Client: The target is a bacterial gamma-glutamylcyclotransferase, possibly just one domain of it: MTRLATYGSLGPGRPNHHHLAMLNGQWSKGWVRGRLRNEGWGAGQGFPGLVLDPAGEVITVDLLTSQDLPDHWARLDAFEGSEYRRVLTEVTTPEGDFEAHIYVLASAWIDTLAKTASP

My starting design is a 90-residue minibinder: MKEVNYKVNLELDPEGRAYLMIVDLDTEISRQSNFKVKDLEKFEEEAIEKAIEVIEELLSDETYIARVTFYKVDEDEEETLIKEKVLEKQ

The predicted pose of the binder on its target:
Amino acid sequence: MTRLATYGSLGPGRPNHHHLAMLNGQWSKGWVRGRLRNEGWGAGQGFPGLVLDPAGEVITVDLLTSQDLPDHWARLDAFEGSEYRRVLTEVTTPEGDFEAHIYVLASAWIDTLAKTASP
Amino acid sequence: MKEVNYKVNLELDPEGRAYLMIVDLDTEISRQSNFKVKDLEKFEEEAIEKAIEVIEELLSDETYIARVTFYKVDEDEEETLIKEKVLEKQ
């Protein structure tokens, strides 16, 4: 089962949800740990970007489960643009942990790599 | 017996495709789906029937009372209540 977690403007009732409205599927609530930064194009619209961090804050996400997602990744990647990177992570829900795709700041991947290379 | 409360938003796009968002108000779990409307003048009737079909599938193994409130969402994203319905299965 394919999943997308969103903390930004793609979620239900949010300004860019129309990019996901054509997918058949289920929405539920979940959480990841990380830090929100005023970075990325969404920040100017009130949607800060995410840096995943196991020691970070609890960040609520909307979790879309949909078998339609694989047909749309290229379109969604193009919409998010080069300031974001789509990665896999575990999302915590009341029903357990699930693997999901999530868009994080591209600088977040660089920051994570630098952290791991540092002692 | 399961008691559930659903909110259903239905919206029609310019190409004649209906979009449904069916929200379980207690769990916040929701189902979204879409379909091509057969008769645009009956959009609301077709969307309501489809939403009930989905809800009945979600509850297929249960005895239940489901209270369902249907809203039409316009192009300005304003919600208008169009129907309230109680679904029961014993």

Where does it sit?

Consultant: The site centres on the target's strand from Gly25 to Lys29 and the loop before it, Ala21 to Asn24. Helix residues His17 and Leu20 and loop residues Pro12 and Gly13 lie nearby. Every structure and binding outcome here is computed, and none is measured.

The binder's third strand pairs with the target's strand, making backbone hydrogen bonds from Ser30 to target Trp27 and from Gln32 to target Gly25. Gln32 also hydrogen-bonds to Trp27 and the backbone of Leu20 and Leu23, while binder Asn34 bonds to Met22 and Asn24. Binder Ile29 and Arg31 rest against target Gln26 and Gly25, respectively. From the second strand, binder Tyr19 lies against target Ala21 and Met22, and binder Met21 against Trp27.

Client: What does Ser30Ala do to the binder?

Consultant: Computed binding goes up, making this the best design so far. Position 30 keeps its backbone hydrogen bond to target Trp27, which needs no hydroxyl. The gains appear further along the strand, where binder Gln32 now bonds to target His17 and packs against Ala21. A small nonpolar side chain may let the strand settle more snugly. Ala30 is carried forward.

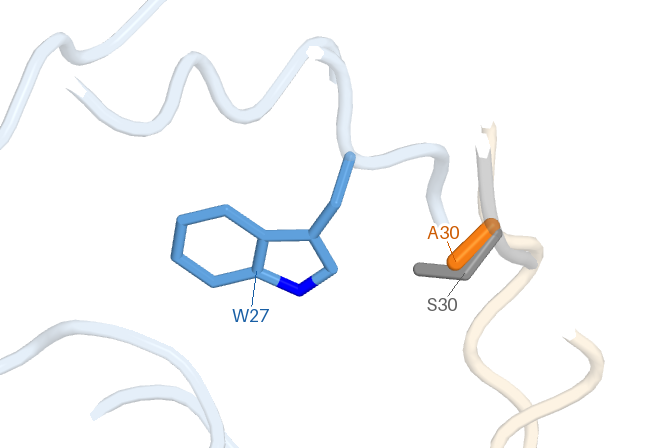
Ser30Ala beside target Trp27, with the old side chain in gray, the new one in orange and the target in blue. Dashes in these pictures mark polar contacts in a single prediction; only those that persist from model to model count as bonds in the text.

Client: And Ser33Lys, on top of that?

Consultant: Computed binding stays about the same. Both serine and lysine only graze target Asn24. A hydrogen bond appears between binder Arg31 and target Gln26, but brings no clear benefit, so an extra contact need not mean a better design. Ser33 stays.

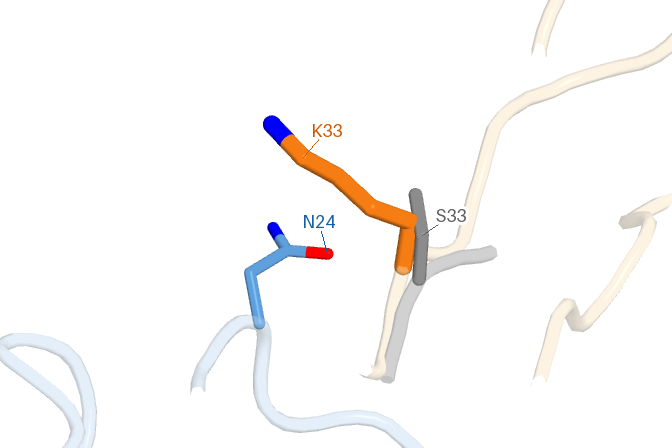
Ser33Lys with target Asn24.

Client: What about Arg31Leu?

Consultant: It is predicted to weaken binding sharply, and the design has no reliable placement on the target. Arg31 only brushes target Gly25 and Gln26 in the best design so far, so its contacts don't explain a loss this large. Its charge or flexibility may matter to the pairing strand. We keep arginine.

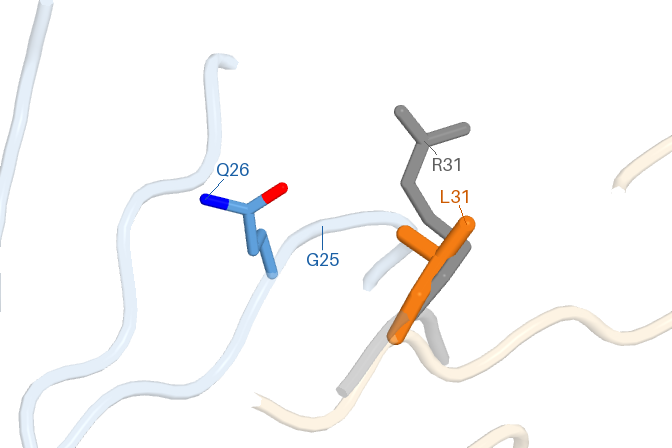
Arg31Leu laid onto the earlier design's pose, near target Gly25 and Gln26.

Client: How does Asn34Asp fare?

Consultant: Computed binding goes down steeply, with no trustworthy complex to inspect. Asn34 hydrogen-bonds to the backbone of target Met22, and its own backbone bonds to Asn24. Aspartate has nearly the same shape, but is negatively charged and normally cannot donate a side-chain hydrogen bond. That probably suits the loop's backbone carbonyls poorly, so the mutation is dropped.

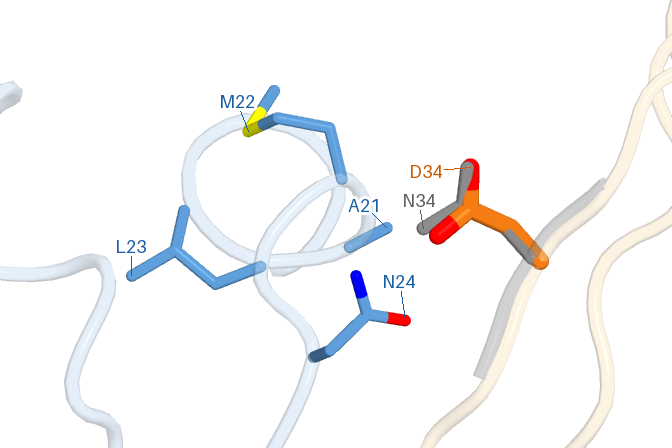
Asn34Asp superimposed on the earlier design's pose, with target Ala21, Met22, Leu23 and Asn24.

Client: What happens with Gln32Tyr?

Consultant: A large drop in binding is predicted, and the binder's position becomes uncertain. Gln32 is richly connected: it hydrogen-bonds to target His17, Trp27 and the backbone of Leu20 and Leu23, and packs against Ala21 and Trp27. Its amide both donates and accepts hydrogen bonds at the end of a flexible arm. A bulky, rigid ring is unlikely to reach the same partners. Glutamine remains.

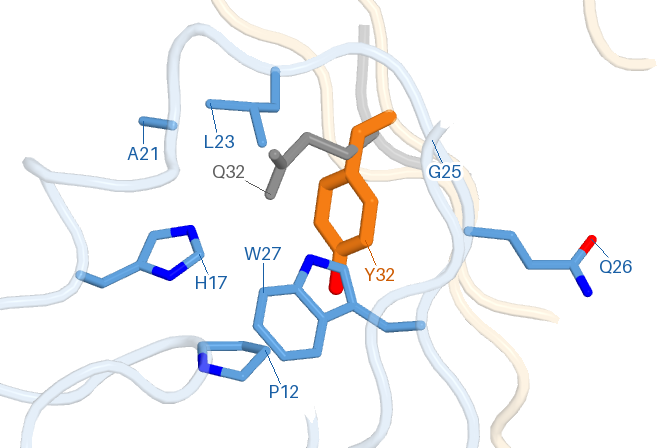
Gln32Tyr laid onto the earlier design's pose, among target residues including His17, Ala21, Leu23 and Trp27.

Client: And Gln32Asn?

Consultant: Here too computed binding goes down a long way, without a dependable pose. Asparagine retains the amide but is one carbon shorter. I infer that having the group is not enough: it must be positioned to meet target His17, Trp27 and the loop backbone. The best design so far is unchanged.

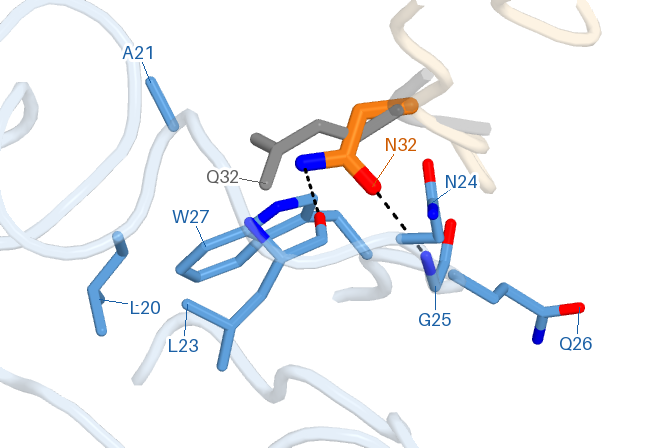
Gln32Asn with target Leu20, Ala21, Leu23, Gly25 and Trp27 among the surrounding residues.

Client: What does Asn34Ser do?

Consultant: This mutation is predicted to strengthen binding. Serine preserves the hydrogen bond to the backbone of target Met22 and the bond from its own backbone to Asn24, so the contacts alone don't account for the gain. Like asparagine, and unlike aspartate, it is a neutral donor, and its smaller size may fit the loop more easily. The best design so far now carries Ser30Ala + Asn34Ser.

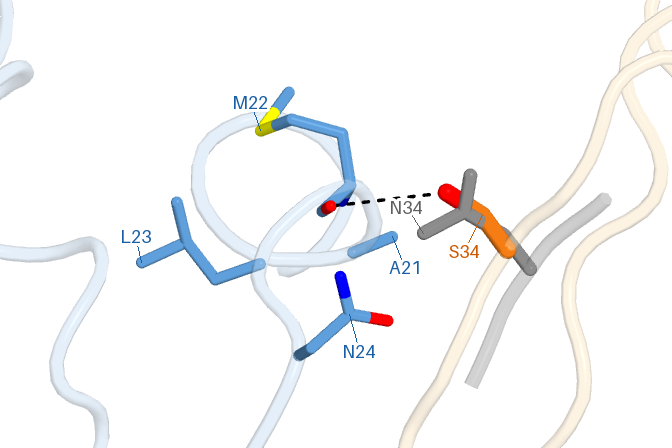
Asn34Ser alongside target Ala21, Met22, Leu23 and Asn24.

Client: What about Leu58Ile?

Consultant: Predicted binding is essentially unchanged. Position 58 lies in the binder's helix, and neither side chain makes lasting contact with the target. Exchanging similar hydrophobic residues away from the interface plausibly leaves the binding surface alone. Leu58 is retained.

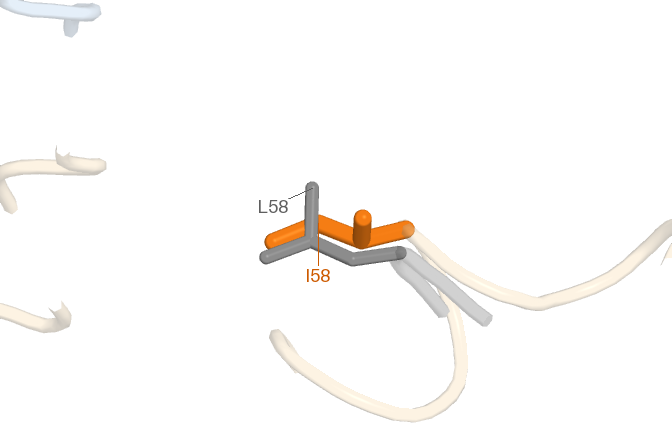
Leu58Ile, with no target residue close enough to be drawn.

Client: How does Arg31Leu behave now that Ser34 is present?

Consultant: Once more, computed binding goes down sharply and no convincing pose emerges. Arginine still has only glancing contact with target Gly25 and Gln26, so the cause remains unclear. The penalty appears with either asparagine or serine at binder position 34, and Arg31 stays.

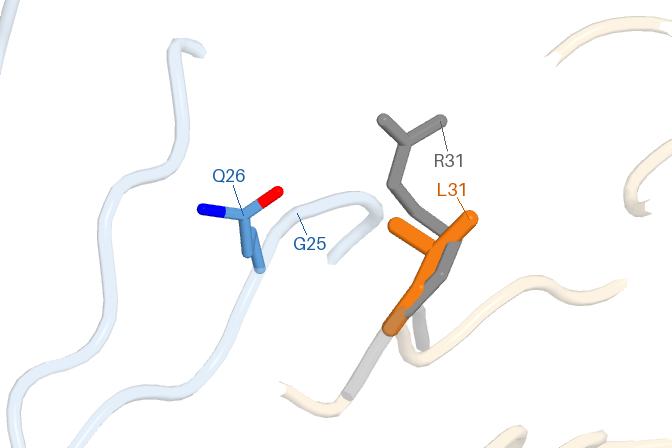
Arg31Leu superimposed on the earlier design's pose, beside target Gly25 and Gln26.

Client: And Ala30Ser, restoring the original residue?

Consultant: The reversal is predicted to weaken binding. The backbone bond to target Trp27 survives, but binder Gln32 loses its packing against target Ala21, a contact that arrived with alanine. This supports the idea that position 30 influences how the nearby glutamine sits. We keep Ala30.

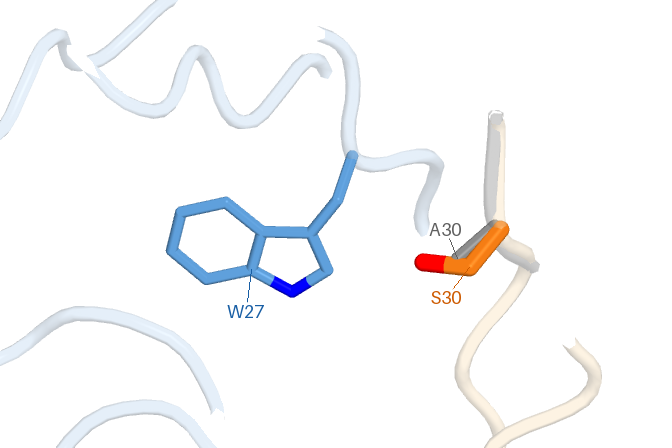
Ala30Ser next to target Trp27.

Client: What does Tyr19Leu do on the second strand?

Consultant: Computed binding goes up. Leucine packs against target Ala21 and Met22 as tyrosine does, and binder Arg17 and Ser34 now also pack against Met22. A smaller aliphatic side chain seems to cover this hydrophobic patch while leaving its neighbours room to close in. The best design so far becomes Tyr19Leu + Ser30Ala + Asn34Ser.

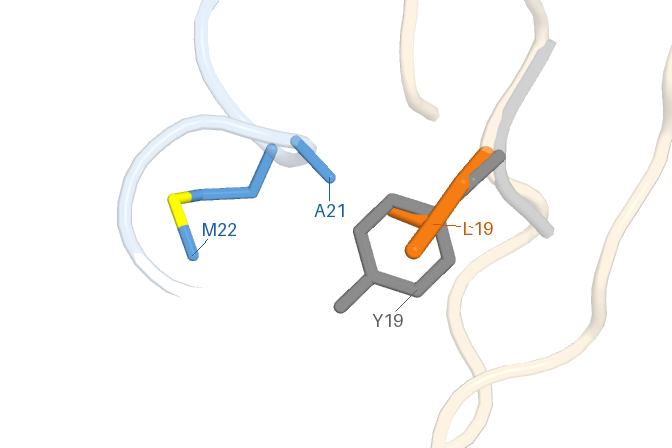
Tyr19Leu with target Ala21 and Met22.

Client: How about Glu28Phe?

Consultant: Binding is predicted to weaken. Binder Glu28 lightly touches target Trp27 and Lys29, whereas phenylalanine only skims Trp27. The ring finds no substantial packing, and the mutation may remove a loose attraction between glutamate and the positively charged lysine. It is not adopted.

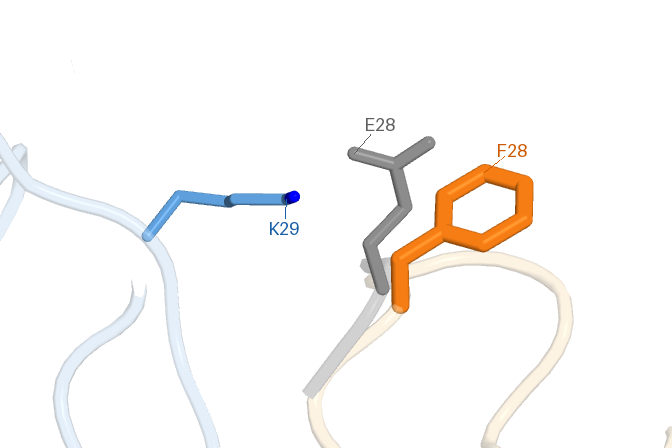
Glu28Phe near target Lys29.

Client: And Ala30Leu?

Consultant: Computed binding goes down heavily, and the model cannot place the binder with confidence. Ala30 sits where the backbone pairs with target Trp27, and leucine probably crowds that junction. With serine also faring less well than alanine, the position appears to favor a side chain that is both small and nonpolar. Alanine stays.

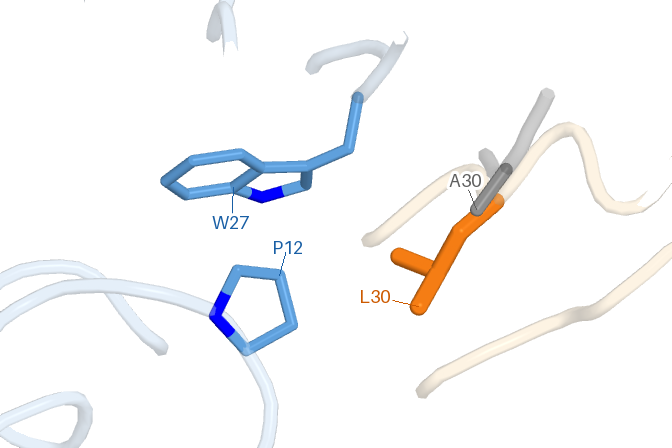
Ala30Leu with target Pro12 and Trp27.

Client: What happens with Glu28Arg?

Consultant: It is predicted to weaken binding greatly. Like phenylalanine, arginine keeps a faint contact with target Trp27 and loses the one with Lys29. Charge offers a plausible reading: removing the negative charge is costly, and putting a positive one near the lysine is costlier. No salt bridge is evident with glutamate, however, so this remains an inference. Glu28 is kept.

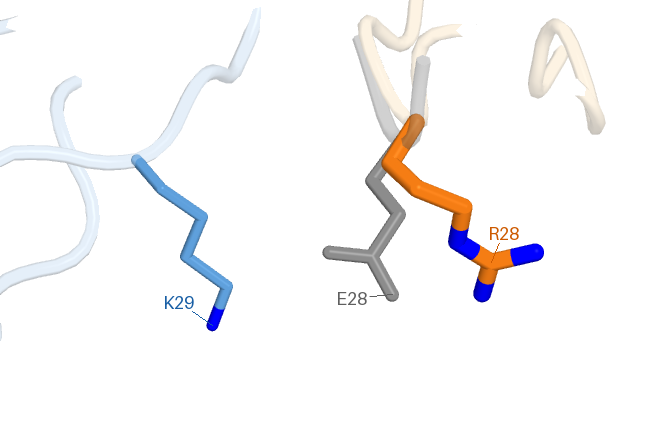
Glu28Arg near target Lys29.

Client: What about Arg17Tyr?

Consultant: Computed binding goes down. Binder Arg17 packs against target Met22, while tyrosine makes no persistent contact with the target. Arginine's long, flexible stem can presumably lie along the methionine in a way the stiff ring cannot. The arginine remains.

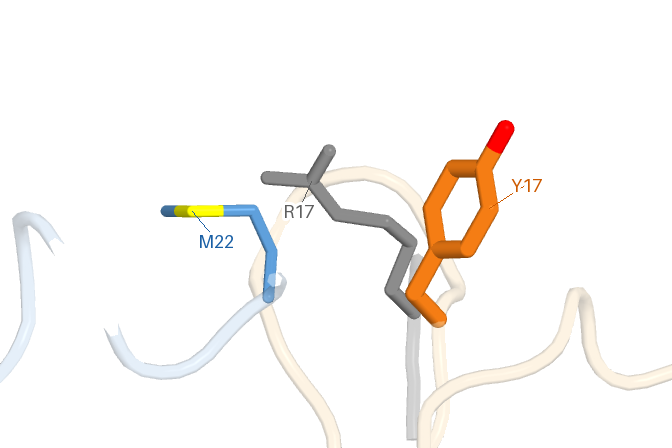
Arg17Tyr with target Met22.

Client: How does Gln32Ser fare?

Consultant: Predicted binding goes down, though the binder still has a defined pose. Serine keeps the backbone pairing with target Gly25 and hydrogen-bonds to the backbone of Leu23 and Gly25. It loses the bonds to His17, Trp27 and Leu20, along with the packing against Ala21 and Trp27.

Serine is shorter than asparagine yet costs less, so length cannot be the whole story. Perhaps a small hydroxyl can settle for nearby partners where a misplaced amide cannot. We stay with Gln32.

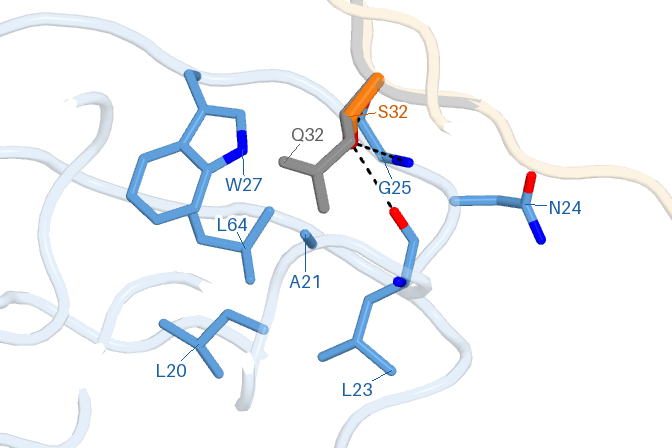
Gln32Ser among target residues including Leu20, Ala21, Leu23, Gly25 and Trp27.

Client: And Gln32Glu?

Consultant: It is predicted to weaken binding severely, leaving no credible bound arrangement. Glutamate matches glutamine's reach but replaces the amide with a charged group that accepts hydrogen bonds without donating them. It probably cannot satisfy the backbone carbonyls of target Leu20 and Leu23, and shielding its charge from water would be costly. The mutation is set aside.

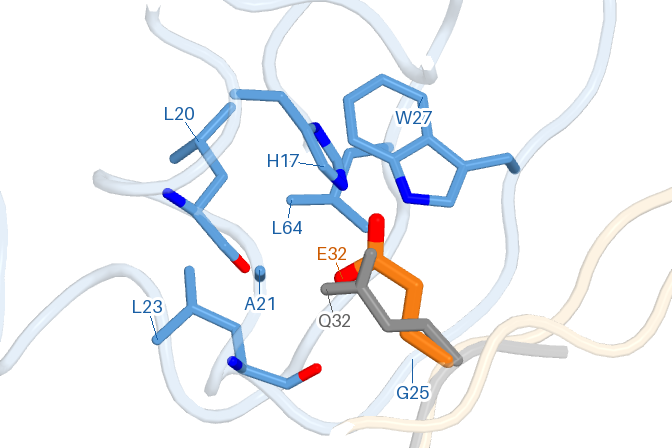
Gln32Glu laid onto the earlier design's pose, with target His17, Leu20, Leu23 and Trp27 among the residues drawn.

Client: Which design comes out best overall?

Consultant: Tyr19Leu + Ser30Ala + Asn34Ser. Its computed binding is far stronger than the starting design's, and its interface is predicted with confidence. Its sequence is: MKEVNYKVNLELDPEGRALLMIVDLDTEIARQSSFKVKDLEKFEEEAIEKAIEVIEELLSDETYIARVTFYKVDEDEEETLIKEKVLEKQ

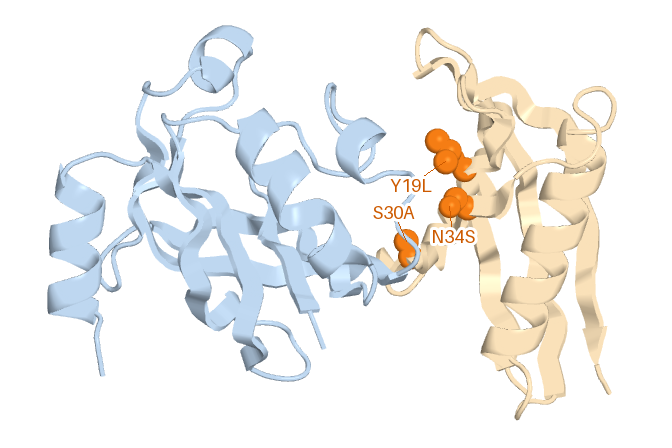
The final complex, with the target in pale blue, the binder in pale orange and the side chains that differ from the start as orange spheres.

Client: So what does this target want from a binder?

Consultant: The predictions favor a strand that pairs with target Gly25 and Trp27 through binder positions 32 and 30. Position 32 does best with glutamine, whose neutral amide reaches His17, Trp27 and the loop backbone. Position 30 favors tiny, nonpolar alanine, and position 34 a small neutral donor such as serine.

Around that strand, they favor close packing on target Met22 from binder Leu19, Arg17 and Ser34. Binder Met21 lies against target Pro12 and Trp27, and binder Ile29 against Gln26, though neither is varied here. Glu28 and Arg31 are worth keeping despite their light contacts.

The predictions argue against negative charge at binder positions 32 and 34, a shorter or aromatic residue at 32, bulk at 30, leucine at 31, tyrosine at 17, and phenylalanine or especially arginine at 28, near target Lys29.